# An antibody Fv against Anopheles profilin

The surface that the binder covers on Anopheles profilin, an actin-binding protein, is built from helices, neighbouring strands and their connecting loops. It mixes acidic, basic, polar and hydrophobic side chains. All structures and outcomes here are computed predictions, and none comes from an experiment.

Target sequence: MTSAAGVSKEEVAKIVQGFDKTELLTSGGVTLAGQRYIYLSGTDRVIRAKLGKTGVHCMKTQQAVIVSIYEEPVQPQQAASIVEKLGDYLITCGY

Starting binder: VH: EVQLVQSGAEVKKPGESLKISCKGSGYSFTFYSLGWVRQMPGKGLEWMGIIYPRKSETRYSPSFQGQVTISADKSISTAYLQWSSLKASDTAMYYCARALFSSPDFDFWGQGTLVTVSS VL: DIVMTQSPDSLAVSLGERATINCKSSQSIYDEDFKADRLAWYQQKPGQPPKLLIYWLSLRASGVPDRFSGSGSGTDFTLTISSLQAEDVAVYYCQQDRNGRVTFGQGTKVEIK

Structure prediction before any mutation:
Amino acid sequence: MTSAAGVSKEEVAKIVQGFDKTELLTSGGVTLAGQRYIYLSGTDRVIRAKLGKTGVHCMKTQQAVIVSIYEEPVQPQQAASIVEKLGDYLITCGY
Amino acid sequence: EVQLVQSGAEVKKPGESLKISCKGSGYSFTFYSLGWVRQMPGKGLEWMGIIYPRKSETRYSPSFQGQVTISADKSISTAYLQWSSLKASDTAMYYCARALFSSPDFDFWGQGTLVTVSS
Amino acid sequence: DIVMTQSPDSLAVSLGERATINCKSSQSIYDEDFKADRLAWYQQKPGQPPKLLIYWLSLRASGVPDRFSGSGSGTDFTLTISSLQAEDVAVYYCQQDRNGRVTFGQGTKVEIK
Repeated sequence: MTSAAGVSKEEVAKIVQGFDKTELLTSGGVTLAGQRYIYLSGTDRVIRAKLGKTGVHCMKTQQAVIVSIYEEPVQPQQAASIVEKLGDYLITCGY
Repeated sequence: EVQLVQSGAEVKKPGESLKISCKGSGYSFTFYSLGWVRQMPGKGLEWMGIIYPRKSETRYSPSFQGQVTISADKSISTAYLQWSSLKASDTAMYYCARALFSSPDFDFWGQGTLVTVSS
Repeated sequence: DIVMTQSPDSLAVSLGERATINCKSSQSIYDEDFKADRLAWYQQKPGQPPKLLIYWLSLRASGVPDRFSGSGSGTDFTLTISSLQAEDVAVYYCQQDRNGRVTFGQGTKVEIK
């Protein structure tokens, strides 16, 4: 799931760059709509962060970045499964 | 229609080299990691290692480190498993399998390549 | 390396009855960031490659029937087949992937009694 409300082009660009350059996110966190989430982990395809009971799971596809924000009782592995199924679908469709 | 198609069965002698292949189709090859799993006759599954083709990053099981080479040619969506010098104990079925994004849990498997090494 | 030990080695169950397969890890496989054990279950039918059933302890893979469920706590894990069907005759393997290295259990053969 992604939300465009209040998310800036600068915030998105930093996430996109962070897939290849994790230091951009490890010190400053992941910012979405002005809210700063603490970086948890990432690869060149997946970025994860949290703030309290709220988590962020980002996944890169060929042409897009999926940004999912989730809260308890949704668990991180459940969020990952949902986002990655969507990501797999988009990749299959060429996005 | 994700498919992993492996090269055909091999019959070899000890000391010979071998390179077997796994070609992925129906998905974006470079966005997924691929693992290799050995199954000796009548035995269970043994993870050999995993490759992430986009960055050519590999990770080996300690039991197989230095014993095999895992590689990929992303231009033809193909991963490889190779030995420089086969032993009779390498006789086994070898599977390639596609890993999920957040964990090396393998959601699609190749049909397997039977390798027989005998004198 | 983390050793995964399954029990029993083989299991005979009547059609429609519950089959229970146990798997024990030599150390914790819990991932604090994902808040789940890094445990998967595979089914391998004769002459076929393995098929993923369960991952992250309890999530069913796509197309896997409801009768398959995974659970566990600490280092003790269970695959349950609530009502065994003829097509469930197979060898079942648990797998862990904590610390970036994968190990499988030795397998449990399930047969019709």

Residues are numbered sequentially along each chain, not by an antibody scheme. Binder residues are always marked heavy or light, and unmarked residues belong to the target. Each step is compared with the parent sequence, the best design up to that point. The starting binder has no reliably modelled position on profilin, so its residues begin with no assignable contacts.

## The binding loops and the light-chain framework

Step 1 makes the replacements heavy Ser33Arg + light Phe34Leu + light Tyr55His, in CDR-H1, CDR-L1 and the framework. The set is predicted to destabilize the complex. It adds a positive charge and changes two aromatic residues, but the binder's position remains uncertain, so no contact explains the result.

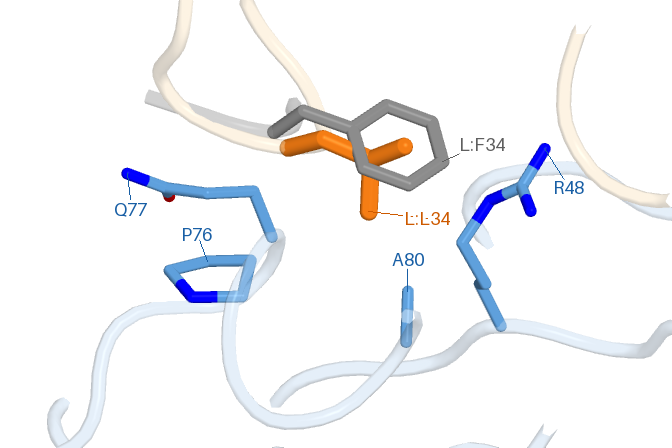
Light Phe34Leu near target Arg48, Pro76, Gln77 and Ala80, with the old side chain gray, the new one orange and target residues blue. Here and below, any dashes link polar atoms that lie close in one sampled model; some don't hold up in repeat predictions, and the text doesn't count them.

Step 2 tries heavy Ser102Ala + light Asp33Glu + light Tyr55Gly, in CDR-H3, CDR-L1 and the framework, none with a known partner. A less stable complex is predicted, again without a settled arrangement. Two hydroxyl groups and a ring are removed and an acid is lengthened, and their effects cannot be separated.

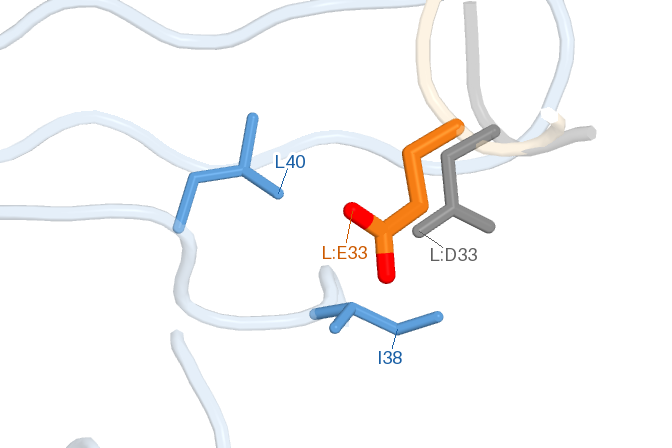
Light Asp33Glu near target Ile38 and Leu40, with the old binder superimposed on the new pose.

Step 3 combines heavy Phe101Ala + light Lys35His + light Tyr55Lys, in the same three regions and still without defined contacts. These replacements are predicted to destabilize the complex, and the model again cannot place the binder. Every variant so far has lost light Tyr55, though never on its own.

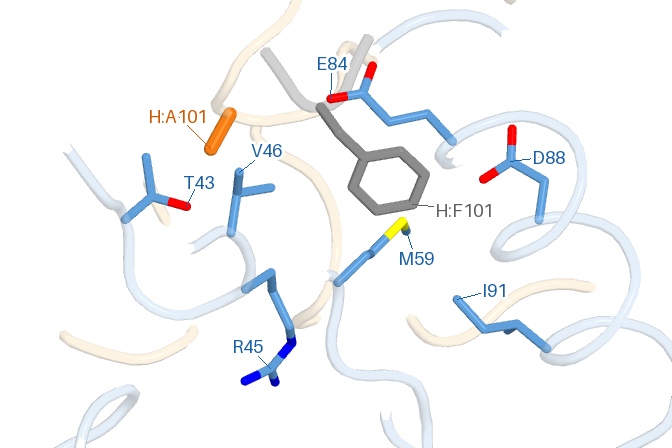
Heavy Phe101Ala with target residues including Arg45, Met59, Glu84 and Ile91.

Step 4 puts threonine at two sites with no established partners, CDR-H2 and CDR-L2, through heavy Arg54Thr + light Leu59Thr. The prediction is destabilization. A positive charge and some hydrophobic surface are gone, but with docking still unresolved, the cause is unknown.

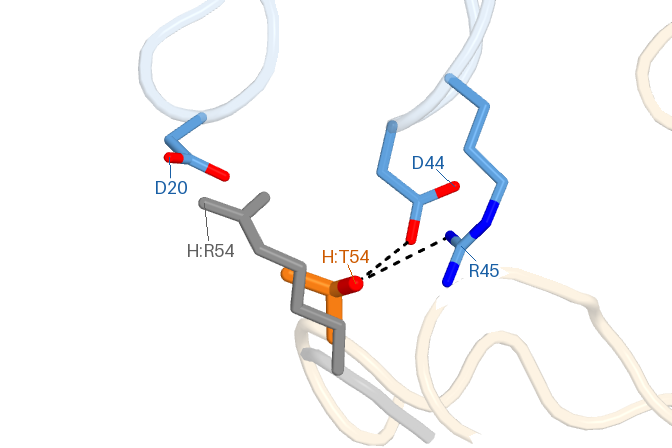
Heavy Arg54Thr near target Asp20, Asp44 and Arg45, with the old binder superimposed on the new pose.

## The heavy-chain loops

Step 5 alters CDR-H2 and CDR-H3, whose contacts are undefined, with heavy Tyr52Phe + heavy Phe101Leu + heavy Ser102Arg. The complex is predicted to lose stability. No dependable binding geometry emerges to suggest why.

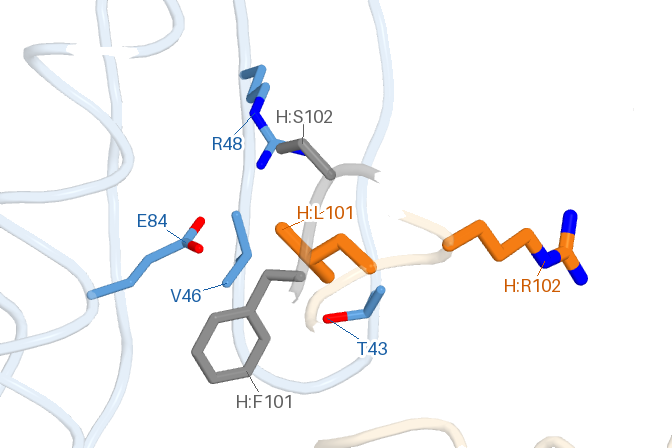
Heavy Phe101Leu + heavy Ser102Arg near target Thr43, Val46, Arg48 and Glu84, with the old binder superimposed on the new pose.

Step 6 changes one residue in each heavy CDR, none yet with a known contact: heavy Ser28Pro + heavy Tyr52Arg + heavy Asp105Gly. The combination is predicted to stabilize the complex greatly, and it becomes the parent sequence. The binder now has a well-defined position. Heavy Pro28 rests against Gln62 and Ile91, heavy Arg52 only grazes Thr43, and heavy Gly105 has no lasting partner.

Proline may stiffen CDR-H1 while offering a nonpolar ring to Ile91. The other two replacements make the binder more positive, which may suit a site containing Asp44, Glu84 and Asp88. The credit belongs to the three together.

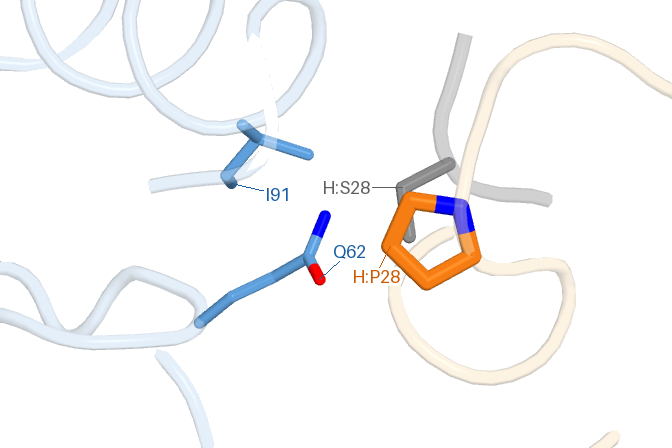
Heavy Ser28Pro beside target Gln62 and Ile91.

## CDR-H3 and the light-chain loops

Step 7 tests heavy Arg54Lys + heavy Phe101Asn + light Phe34Tyr. In the parent sequence, heavy Arg54 forms salt bridges with Asp20 and Asp44, and heavy Phe101 lies against Arg45, Met59, Glu84 and Ile91. Light Phe34 contacts Arg48, Gln77 and Ala80, with a backbone-to-backbone hydrogen bond to Gln77.

The set is predicted to destabilize the complex. Heavy Lys54 keeps only the Asp20 bridge and approaches the like-charged Lys60, while heavy Asn101 merely brushes its neighbours. Light Tyr34 retains the old contacts and adds Pro76, and heavy Phe31 gains a backbone hydrogen bond to Arg45. The likely cost is on the heavy side, where packing is lost without a new side-chain bond in return.

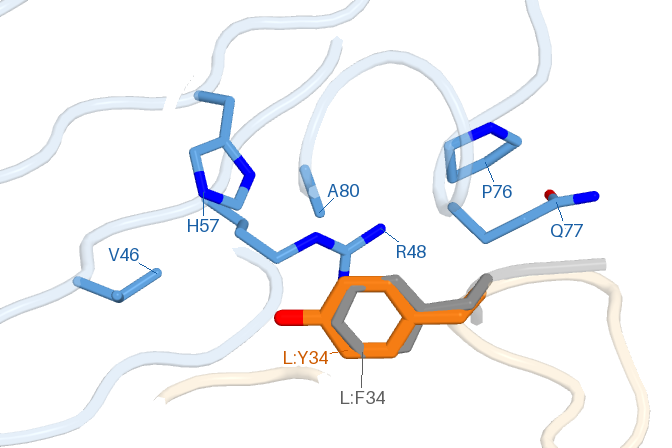
Light Phe34Tyr with target residues including Arg48, Pro76, Gln77 and Ala80.

Step 8 introduces heavy Pro28Ser + light Asp33Trp + light Phe34Val. Heavy Pro28 touches Gln62 and Ile91, light Asp33 has a backbone hydrogen bond to Arg48, and light Phe34 sits against Arg48, Gln77 and Ala80. A large destabilization is predicted, and the binder loses its defined position. Losing the proline, putting a bulky ring in place of an acid beside Arg48, or shrinking light residue 34 could each contribute.

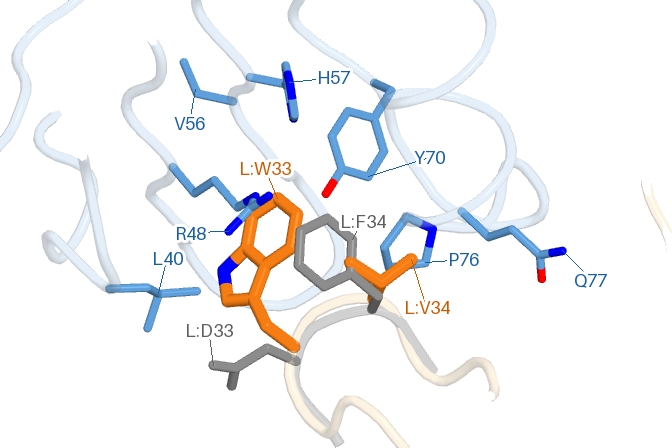
Light Asp33Trp + light Phe34Val with target residues including Leu40, Arg48, Pro76 and Gln77.

Step 9 is heavy Ser102Leu + light Leu59Trp. Heavy Ser102 hydrogen-bonds to Glu84 through both backbone and side chain, whereas light Leu59 hardly reaches Gln77 and Ser81. This pair is predicted to destabilize the complex severely, leaving no reliable placement. Leucine cannot replace a hydroxyl's bond to a carboxylate, which is a plausible cause, although the larger tryptophan may also interfere.

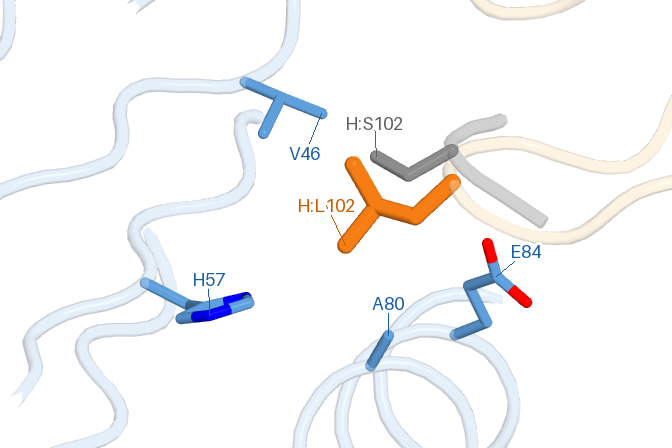
Heavy Ser102Leu near target Val46, His57, Ala80 and Glu84.

## The surface around Asp44 and Arg45

Step 10 pairs heavy Arg54Lys + heavy Phe101Thr. The old arginine bridges Asp20 and Asp44, and the old phenylalanine covers Arg45, Met59, Glu84 and Ile91. The pair is predicted to stabilize the complex, and both replacements enter the parent sequence.

Heavy Lys54 bridges Asp44, and heavy Thr101 hydrogen-bonds to Arg45 while resting on Glu84. Heavy Phe31 gains a backbone bond to Arg45 and heavy Tyr32 settles against Asp88, although heavy Arg98 loses its salt bridge to Asp88. Threonine's hydroxyl and compact branched shape probably suit the space between Arg45 and Glu84. Polarity alone seems insufficient, since the asparagine in step 7 makes no such bond.

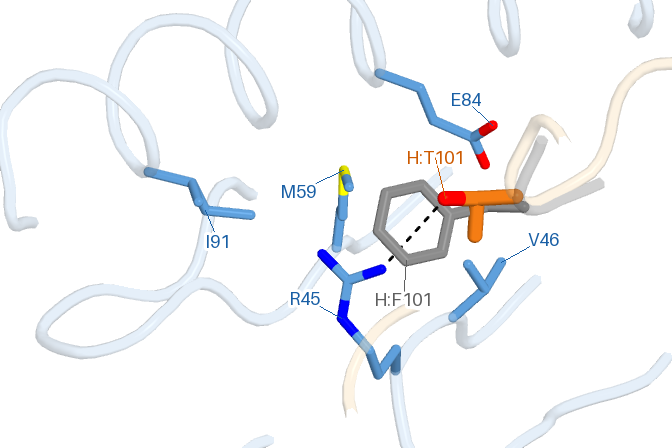
Heavy Phe101Thr among target Arg45, Val46, Met59, Glu84 and Ile91.

Step 11 applies heavy Phe31Thr + heavy Thr101Gln + light Lys35Gln. Heavy Phe31 lies across Arg45, Thr61, Gln62 and Ile91 and bonds to Arg45 through its backbone. Heavy Thr101 also bonds to Arg45, and light Lys35 leans on Pro76.

Predicted stability falls sharply. Heavy Thr31 scarcely touches Arg45, and heavy Gln101 contacts Arg45 and Met59 without a hydrogen bond, while light Gln35 keeps the Pro76 contact. The loss of a broad aromatic surface and of both bonds to Arg45 is the likely explanation.

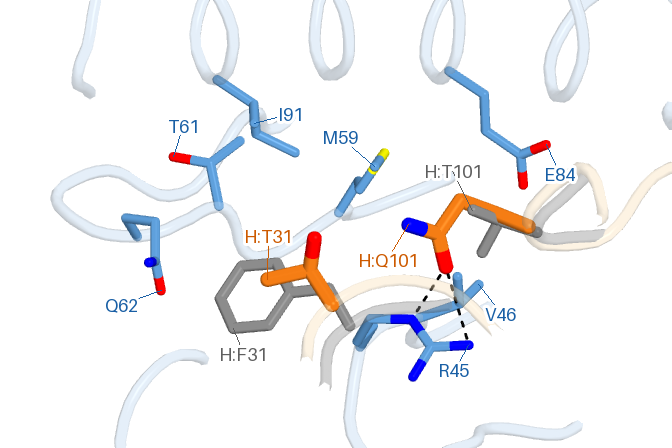
Heavy Thr101Gln + heavy Phe31Thr with target residues including Arg45, Met59, Thr61, Gln62 and Ile91.

## The Gln77 helix and the charged loop

Step 12 makes light Phe34Leu + light Leu59Pro. The phenylalanine contacts Arg48, Gln77 and Ala80, and the old leucine only skims Gln77 and Ser81. The complex is predicted to be about as stable as before, so the parent sequence stays.

Light Leu34 exchanges Ala80 for Pro76 and keeps the backbone bond to Gln77, while light Pro59 has no consistent contact. Light Asp33 gains a hydrogen bond to Ser41 and a salt bridge to Arg48, and heavy Lys54 gains a bridge to Asp20, but light Tyr55 loses its hold on Ser81. Gains and losses may cancel, and a ring appears not to be essential at light position 34.

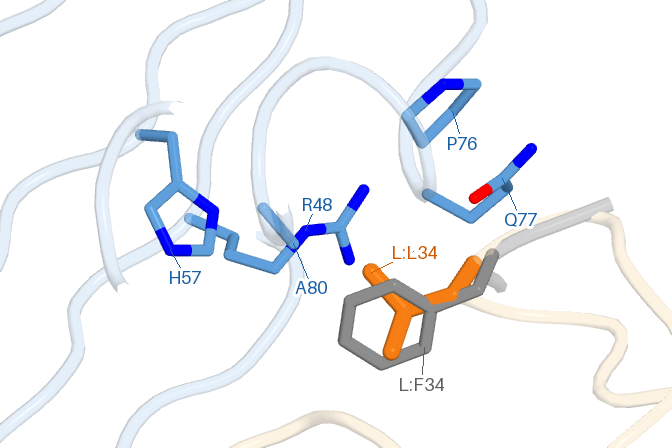
Light Phe34Leu near target Arg48, His57, Pro76, Gln77 and Ala80.

Step 13 brings together heavy Phe31Trp + heavy Lys54Asp + light Tyr55Phe. Heavy Phe31 covers the patch from Arg45 to Ile91, heavy Lys54 pairs with Asp44, and light Tyr55 both touches and hydrogen-bonds to Ser81. Together they are predicted to destabilize the complex strongly.

Heavy Trp31 keeps the old contacts and adds Lys60, and light Phe55 still touches Ser81 but cannot bond to it. Heavy Asp54 bridges Arg45, yet sits close to the like-charged Asp44. Heavy Arg52 now lies near Arg45, another like-charge pair, and heavy Thr101 loses its bond to that residue. New links from heavy Thr30 to Arg45 and heavy Lys55 to Asp44 apparently do not compensate. The charge reversal is a likely culprit, though it is not isolated.

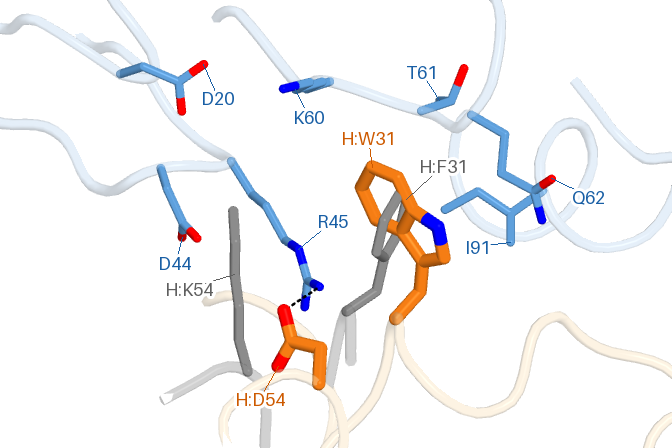
Heavy Phe31Trp + heavy Lys54Asp with target residues including Asp44, Arg45, Lys60, Gln62 and Ile91.

## CDR-L1 and the surface around Asp88

Step 14 consists of heavy Asp107Glu + light Phe34Tyr + light Ala36Gly. Heavy Asp107, in CDR-H3, lies near the like-charged Asp88. Light Phe34 contacts Arg48, Gln77 and Ala80, and light Ala36 touches Gln77. A more stable complex is predicted, and all three replacements are carried forward.

Heavy Glu107 remains near Asp88, light Tyr34 keeps the same partners, and light Gly36 almost leaves Gln77. The gains appear in their neighbours: light Asp33 bonds to Ser41 and bridges Arg48, and light Lys35 makes a backbone bond to Gln77. Glycine may let CDR-L1 settle more closely. Tyrosine cannot be credited alone, as it also appears in the unfavorable step 7.

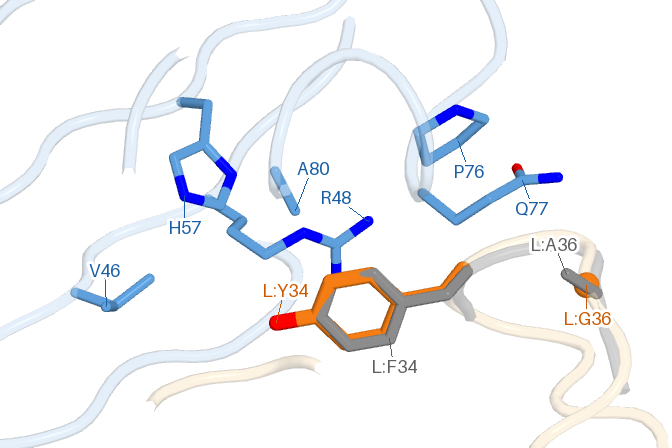
Light Phe34Tyr + light Ala36Gly with target residues including Arg48, Pro76, Gln77 and Ala80.

Step 15 examines heavy Tyr32Asn + heavy Ser102Arg + light Tyr34Trp. Heavy Tyr32 rests on Asp88 and hydrogen-bonds to it, heavy Ser102 bonds to Glu84 through backbone and side chain, and light Tyr34 holds Gln77 backbone to backbone. The model predicts a large loss of stability.

Heavy Asn32 makes no lasting contact. Heavy Arg102 touches Thr43 and Val46 and keeps only the backbone bond to Glu84, forming no salt bridge despite its charge. Light Trp34 contacts Arg48, His57, Pro76 and Ala80 but loses Gln77. Heavy Thr101 shifts its bonding from Arg45 to Glu84, and light Asp33 releases Ser41. The larger side chains probably disturb both loops just as the Asp88 anchor disappears.

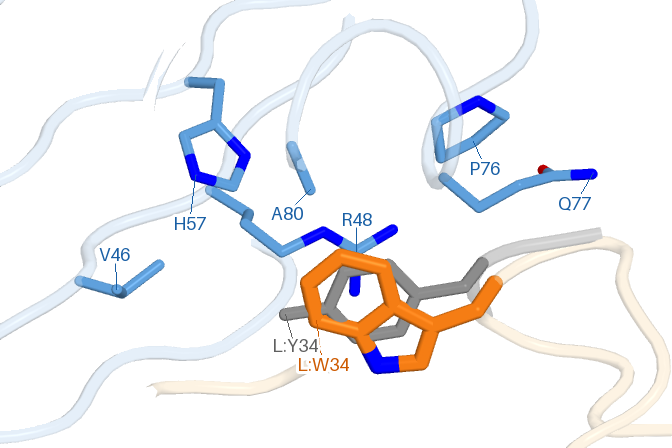
Light Tyr34Trp with target residues including Arg48, His57, Pro76, Gln77 and Ala80.

Step 16 takes heavy Tyr32Ser + heavy Arg52Tyr. Heavy Tyr32 holds Asp88, and heavy Arg52 by now forms a salt bridge with Asp44. The replacements are predicted to destabilize the complex. Neither new residue keeps a steady contact, probably because serine is too short to reach Asp88 and tyrosine lacks the charge to pair with Asp44.

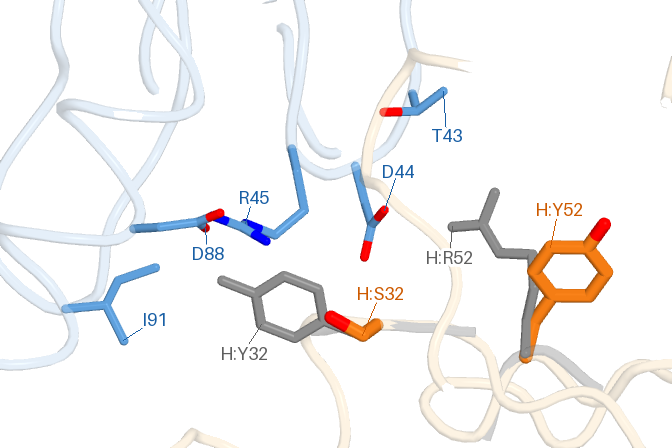
Heavy Tyr32Ser + heavy Arg52Tyr near target Thr43, Asp44, Arg45, Asp88 and Ile91.

## The whole interface

The best design is the one from step 14, with a confidently modelled interface and far greater predicted stability than the start. It carries heavy Ser28Pro + heavy Tyr52Arg + heavy Arg54Lys + heavy Phe101Thr + heavy Asp105Gly + heavy Asp107Glu + light Phe34Tyr + light Ala36Gly.

Final binder: VH: EVQLVQSGAEVKKPGESLKISCKGSGYPFTFYSLGWVRQMPGKGLEWMGIIRPKKSETRYSPSFQGQVTISADKSISTAYLQWSSLKASDTAMYYCARALTSSPGFEFWGQGTLVTVSS VL: DIVMTQSPDSLAVSLGERATINCKSSQSIYDEDYKGDRLAWYQQKPGQPPKLLIYWLSLRASGVPDRFSGSGSGTDFTLTISSLQAEDVAVYYCQQDRNGRVTFGQGTKVEIK

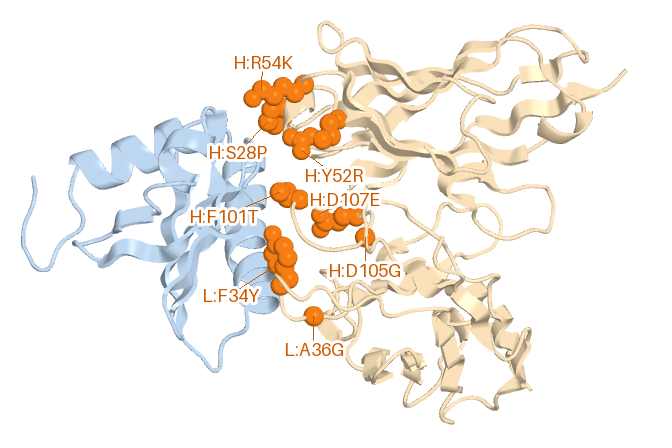
The whole final complex, with the target pale blue, the binder pale orange and side chains that differ from the start as orange spheres.

Because replacements come in groups, the preferences at single positions are inferences. On the heavy chain, the predictions favor proline at 28 and an aromatic ring at 31 over the Gln62 and Ile91 patch, tyrosine at 32 for Asp88, and positive charges at 52 and 54 for Asp44. They also favor small hydroxyl side chains in CDR-H3, with heavy Thr101 bonding to Arg45 and heavy Ser102 to Glu84. Heavy Glu107 near Asp88 remains an unresolved like-charge pair.

On the light chain, they favor an acid at 33 for Ser41 and Arg48, and a residue at 34 that packs while preserving the backbone bond to Gln77, as tyrosine, phenylalanine and leucine do. Light Lys35 and light Trp56 add contacts around Pro76 and Gln77, and light Tyr55 supplies a hydroxyl for Ser81.

The predictions disfavor designs with an acid facing Asp44, small side chains at heavy 31 or 32, amides at heavy 101, bulk at heavy 102, or tryptophan at light 33 or 34.